# Substitutions in a nanobody against a PqqD family protein

The site on this PqqD family protein from Pseudomonadota posed a problem of mixed chemistry. Its helices and strands placed hydrophobic side chains among acidic ones, and a binder had to cover the former without leaving buried charges unpaired.

Target sequence: MDGFMNAVTRFHRPRWVIARVIDDKTVLYQADSGEVFYLEGTAVAMWRWIAERDDFTMDDLAQAMSAAFAGDPDQMRAEIKTFIDDLVEQSLLHIGEAAACR

Starting nanobody (VHH): EVQLQASGGGLVQPGGSLRLSCAASGINLISYVFSWYRQAPGKQREVVATISSDGSTNYQDSVEGRFTISRDMAKNTVYLQMNSLKPEDTAVYFCNAKSVHFEGREYWGQGTQVTVSS

All structures and binding changes were computed, and none was confirmed by measurement. Numbering runs sequentially along each chain, without an antibody scheme. Substitutions always belong to the nanobody, and each mutant was built on and compared with the reference, the best design up to that point.

## S31K+S99Y+V100Y

In CDR1, S31 rested on target T82. In CDR3, S99 and V100 grazed target E40, with V100 also near G41. Against the reference, the mutant lost heavily on predicted affinity. It had no reliable pose, possibly because three larger side chains crowded the loops.

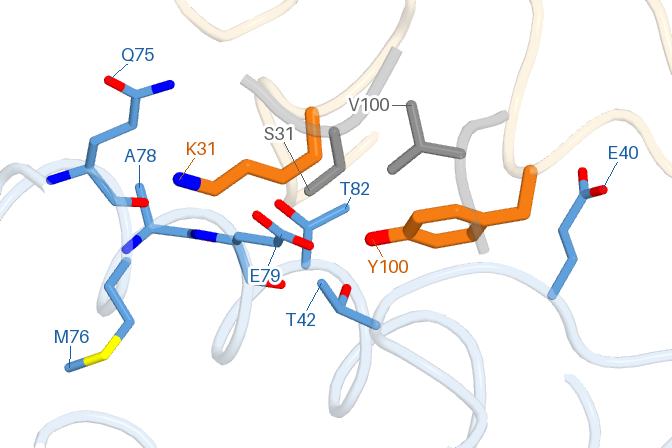
S31K and V100Y, overlaid on the reference pose near target E40, E79 and T82, with old side chains gray, new ones orange and target residues blue. Dashes in these pictures mark polar contacts in a single prediction; the text goes by what most predictions agree on, which may be fewer bonds.

## S52T+S99H+V100I+H101F

S52 in CDR2 had no steady contact, and S99 and V100 only brushed the target. H101 lay against target A43, M46, E79 and F83, hydrogen-bonding to E79 and, backbone to backbone, to E40. The mutant was predicted to bind better and became the reference.

F101 gave up the E79 hydrogen bond, kept the other contacts and added target T82. H99 packed against and hydrogen-bonded to target D86, while T52 and I100 remained peripheral. Nanobody N28 and S31 lost their packing on T82. A nonpolar ring plausibly suited the methionine and phenylalanine around it, though no substitution was isolated.

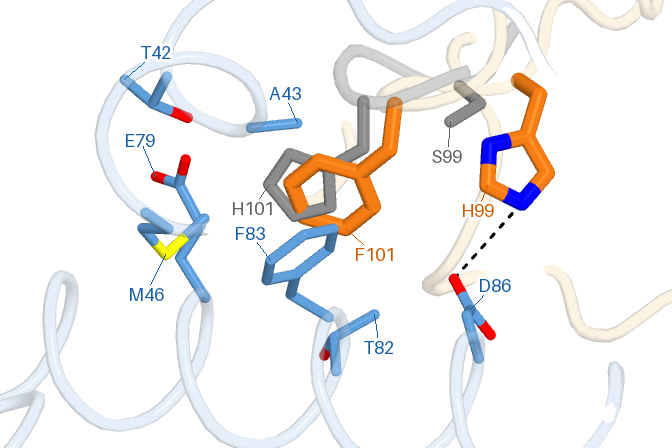
H101F and S99H beside target A43, M46, F83 and D86.

## H99K+F101H+R105V

H99 bonded to target D86, F101 filled the patch around M46 and F83, and R105 formed a salt bridge with target E35 while leaning on F37. Swapped into the reference, these changes severely impaired predicted binding. No dependable pose emerged, perhaps because polar anchors and nonpolar packing were disturbed together.

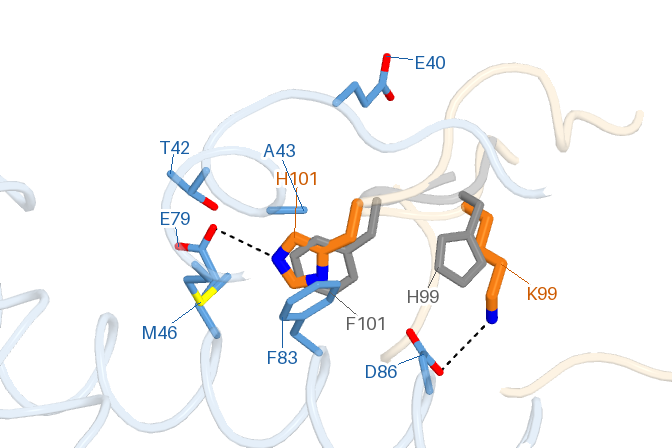
F101H and H99K near target M46, E79, F83 and D86.

## I100L+F101W+F102N+R105S

I100 skimmed target E40 and T82, F101 covered the M46 patch, and R105 paired with E35. F102 nestled among target F37, L39, D86, L87, Q90 and L92. The predicted effect was strongly unfavorable. The complex could not be placed with confidence; a small, polar asparagine was probably a poor match for those leucines.

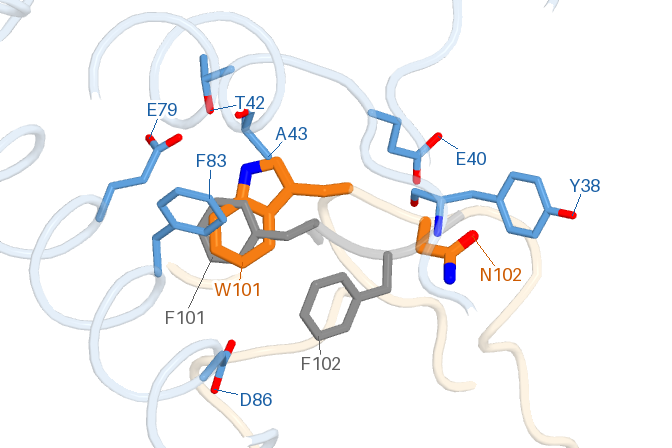
F101W and F102N, overlaid on the reference pose near target Y38, A43, F83 and D86.

## S31H+F101W+R105F

S31 now hydrogen-bonded to target D86, while F101 lay on F83 and R105 paired with E35. The predicted advantage went to the reference by a wide margin. The pose was uncertain. Tryptophan may have been too bulky, and phenylalanine could not replace arginine's charge.

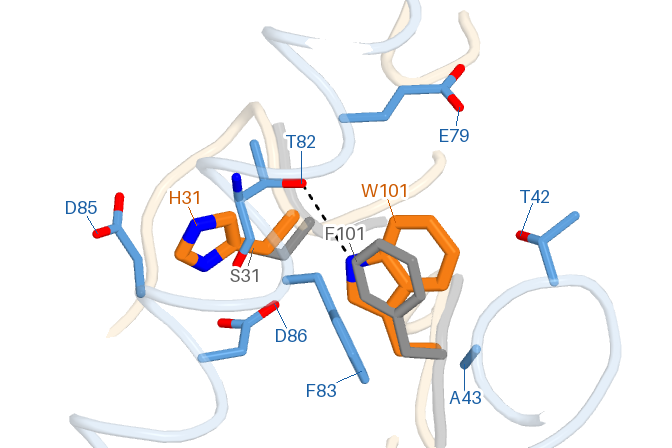
F101W and S31H beside target T82, F83 and D86.

## D54E+F101G+F102I+E103R

D54 grazed target Q75, and F101 and F102 covered the nonpolar patches. E103 formed a salt bridge with target K25 and a backbone hydrogen bond with Y38, packing on Y38 and the like-charged E40. The mutant lost badly on predicted affinity. No trustworthy pose remained, consistent with removing both rings and reversing a paired charge.

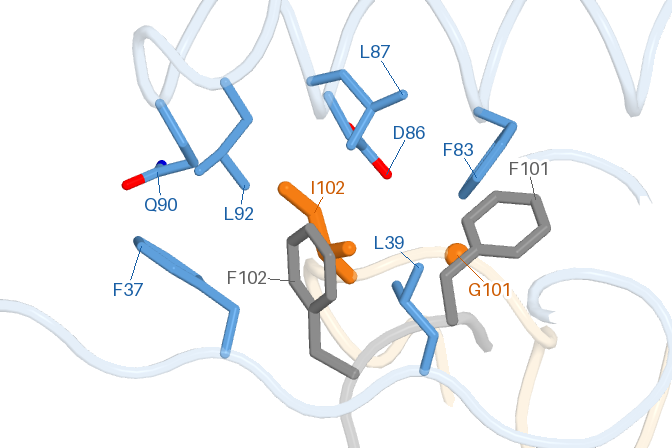
F102I and F101G near target F37, L39, F83 and L87.

## I30G+V33T+F101H+E103K

I30 brushed target T82, and V33 had no steady partner. F101 lay in the M46 patch, and E103 paired with target K25. Predicted binding was far worse than the reference's.

G30 and T33 left their contacts unchanged. H101 gained a hydrogen bond to target D86 but lost M46 and E79, and K103 lost the K25 salt bridge. Both kept their backbone bonds, suggesting that these bonds and relief from repulsion by target E40 could not offset the side-chain losses.

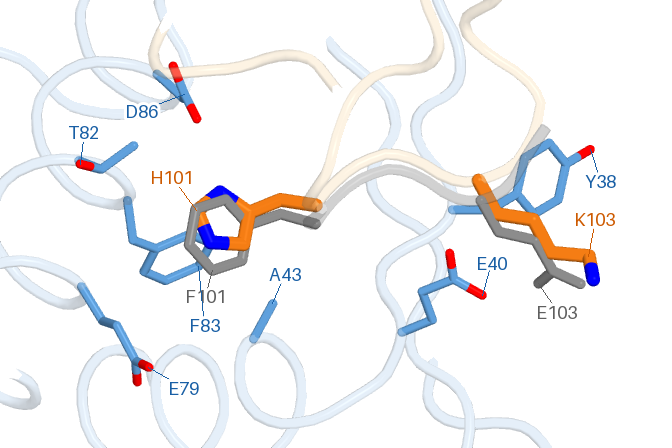
F101H and E103K beside target Y38, E40, F83 and D86.

## I30T+S31A+D54Y+F101L

I30 and D54 lightly touched target T82 and Q75, respectively; S31 bonded to D86, and F101 packed on F83. The changes sharply impaired predicted binding. No reliable pose was found. Alanine lacked serine's hydroxyl, and leucine may have filled the patch less well than a flat ring.

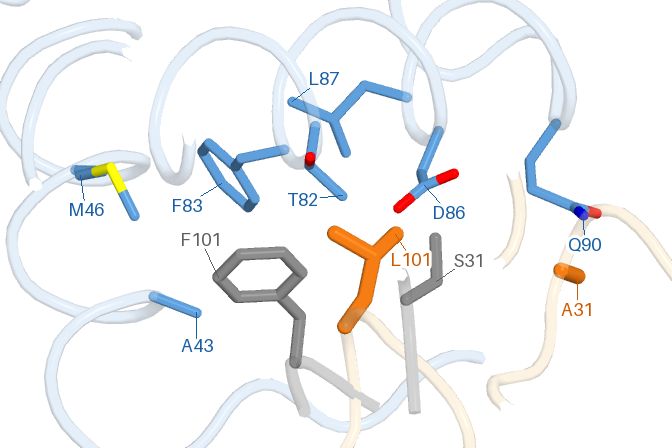
F101L and S31A near target M46, F83 and D86.

## S31L+D54E+F101Y

S31 bonded to target D86, D54 skimmed Q75, and F101 lay against A43, M46 and F83. The predicted effect was highly unfavorable. The pose was unresolved; either losing serine's hydroxyl or burying tyrosine's could have contributed.

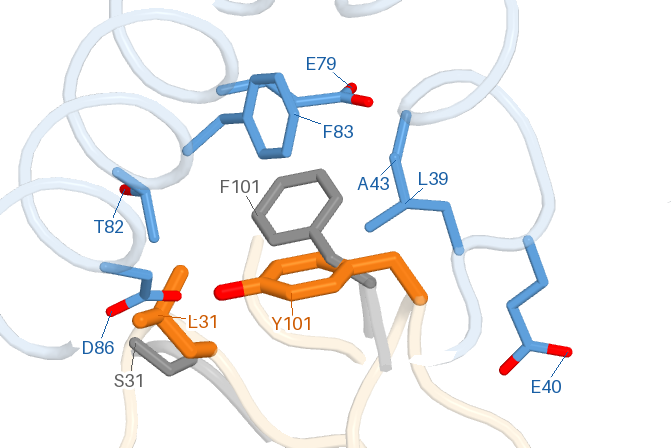
F101Y and S31L, overlaid on the reference pose near target A43, F83 and D86.

## S31N+D54E+K98N+F101P

S31 bonded to target D86, while D54 and K98 grazed Q75 and E40, respectively. F101 made its backbone bond with target E40. The prediction overwhelmingly favored the reference. The mutant had no credible pose. Proline, which lacks an amide hydrogen and restricts the backbone, may have disrupted that pairing.

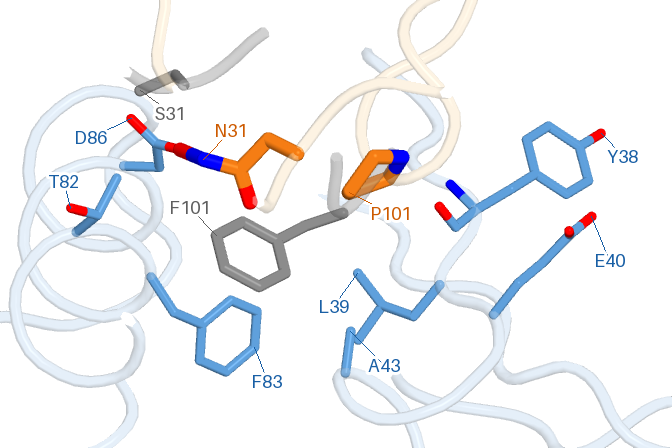
F101P and S31N near target E40, F83 and D86.

## N28R+I30E+K98R

N28 had no steady contact, I30 brushed target T82, and K98 brushed E40. The mutant won on predicted affinity and became the reference.

R28 packed on target D85 and formed salt bridges with D86 and E89. E30 still only grazed T82, and R98 had no lasting contact. A long, positive side chain reaching the acidic helix was the likeliest explanation, although it was not tested alone.

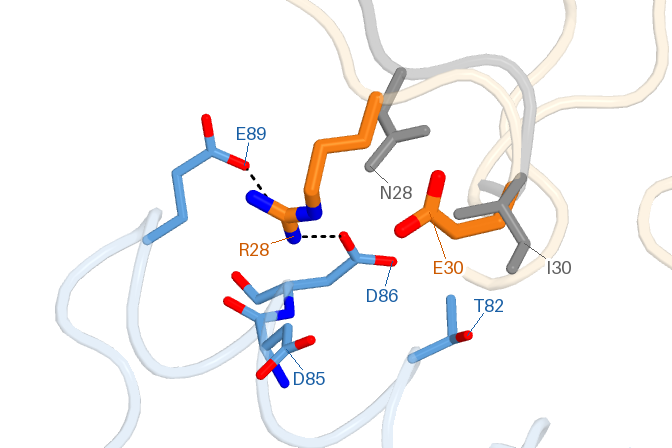
N28R and I30E beside target T82, D85, D86 and E89.

## H99Y+F101L+F102W

H99 bonded to target D86, F101 lay on M46 and F83, and F102 on F37 and L87. Predicted binding was much worse. No dependable pose resulted, possibly because a smaller residue at 101 and larger ones on either side spoiled the loop's fit.

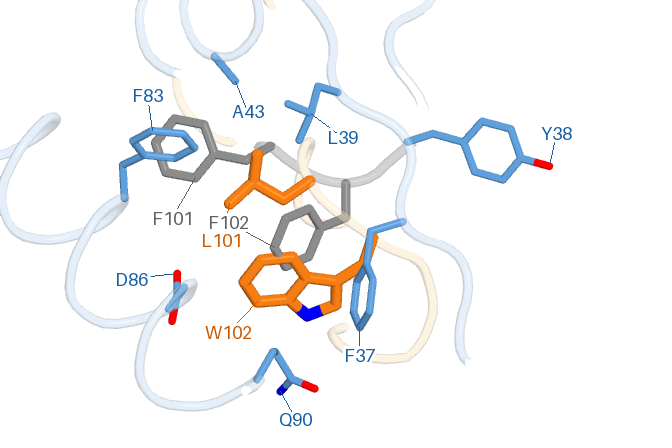
F101L and F102W near target F37, L39, A43 and F83.

## L29F+V33T+D54S

None of L29, V33 and D54 made steady target contact in the reference. The changes boosted predicted binding and were carried forward.

The new residues made no steady contact either. R28 gained a salt bridge with target D85 and now packed on E89 in place of bridging to it. The substituted residues' contacts did not explain the gain; a shift in CDR1 was one possibility.

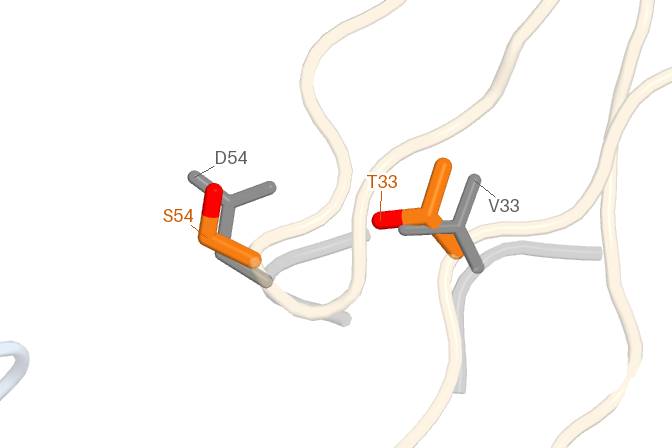
D54S and V33T, with no target residue close enough to be drawn.

## R28D+F102W+E103N

R28 paired with target D85 and D86, F102 packed around L39 and L87, and E103 paired with K25. The predicted effect was strongly unfavorable. The pose was uncertain. Aspartate was probably repelled by the acidic helix, and neutral asparagine could not form a salt bridge.

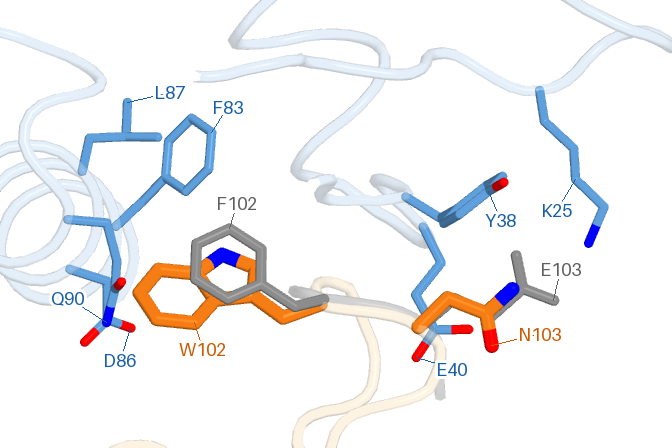
F102W and E103N, overlaid on the reference pose near target K25, Y38 and L87.

## R28S+E30K+E103D

R28 engaged target D85, D86 and E89, E30 skimmed T82, and E103 paired with K25. The reference held a large predicted advantage.

D103 retained glutamate's contacts, salt bridge included, and K30 still grazed target T82. S28 had no steady partner. Losing the arginine was therefore the most visible cause, though the other substitutions could have contributed.

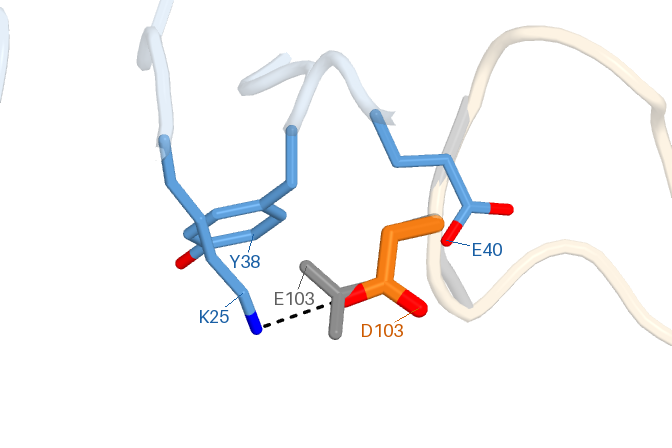
E103D beside target K25, Y38 and E40.

## S31F+F102K+R105L

S31 bonded to target D86, F102 lay among F37, L39 and L87, and R105 paired with E35. The mutant lost heavily on predicted affinity. It could not be placed reliably, plausibly because a charge faced the nonpolar patch while polar anchors turned hydrophobic.

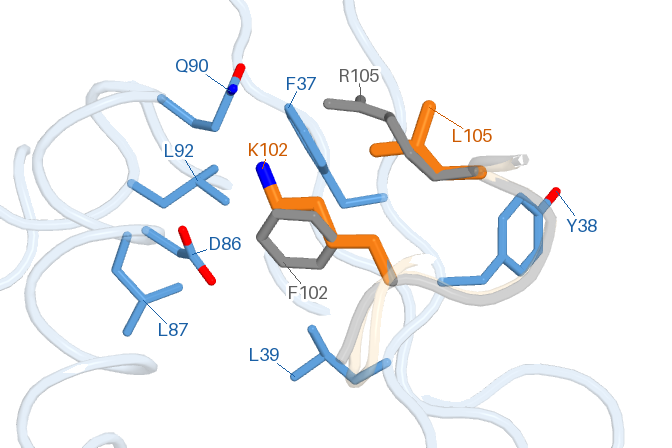
F102K and R105L, overlaid on the reference pose near target F37, L39 and L87.

## R28S+E30Q+F101W+F102I

R28 bridged target D85 and D86, E30 brushed T82, and F101 and F102 covered the nonpolar patches. Predicted binding was far worse. No convincing pose emerged; removing the arginine while reshaping both hydrophobic anchors probably cost too much.

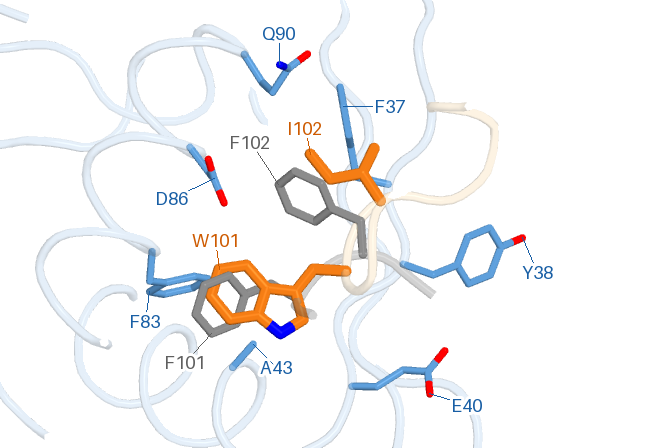
F101W and F102I near target F37, A43 and F83.

## E30Q+S31Y+H99R+F102H

E30 grazed target T82, S31 and H99 both bonded to D86, and F102 packed around L39 and L87. The changes severely impaired predicted binding. The pose was unreliable. Larger residues may have crowded target D86, and histidine was probably too polar for the leucines.

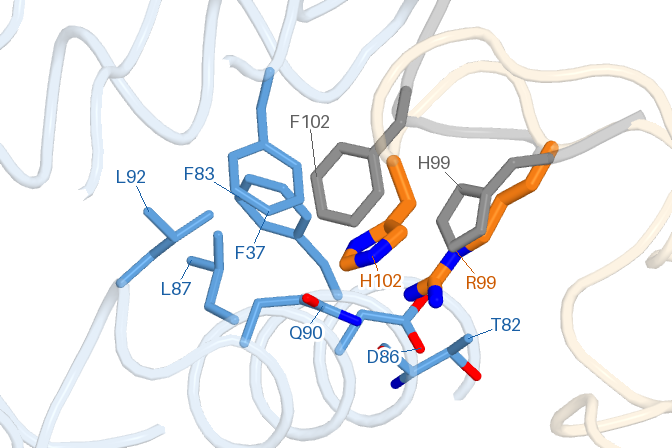
F102H and H99R, overlaid on the reference pose near target F37, D86 and L87.

## Final design and what the predictions favored

The best design carried S52T+S99H+V100I+H101F, N28R+I30E+K98R and L29F+V33T+D54S. It was predicted to bind far better than the start, with a confidently modelled interface.

Final sequence: EVQLQASGGGLVQPGGSLRLSCAASGIRFESYTFSWYRQAPGKQREVVATITSSGSTNYQDSVEGRFTISRDMAKNTVYLQMNSLKPEDTAVYFCNARHIFFEGREYWGQGTQVTVSS

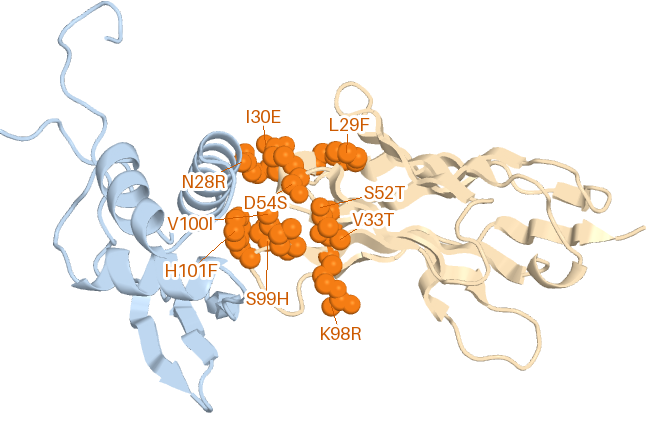
The final complex, with the target pale blue, the nanobody pale orange and side chains that differ from the start shown as orange spheres.

The predictions favored two adjacent phenylalanines in CDR3: F101 against target A43, M46 and F83, and F102 against target F37, L39 and L87. Backbone hydrogen bonds from nanobody positions 101 and 103 to target E40 and Y38 held this loop in place.

Around that core, they favored matched polar partners: R28 for target D85 and D86, the compact hydrogen-bonding S31 and H99 for D86, E103 for K25, and R105 for E35. Positions 29, 30, 33, 52, 54, 98 and 100 made little contact and accepted the changes that were carried forward.

The predictions argued against replacing either phenylalanine with the smaller, larger or more polar residues tried, losing the serine at 31, or removing or reversing the paired charges. Because substitutions always came in groups, these preferences remained inferences about individual positions.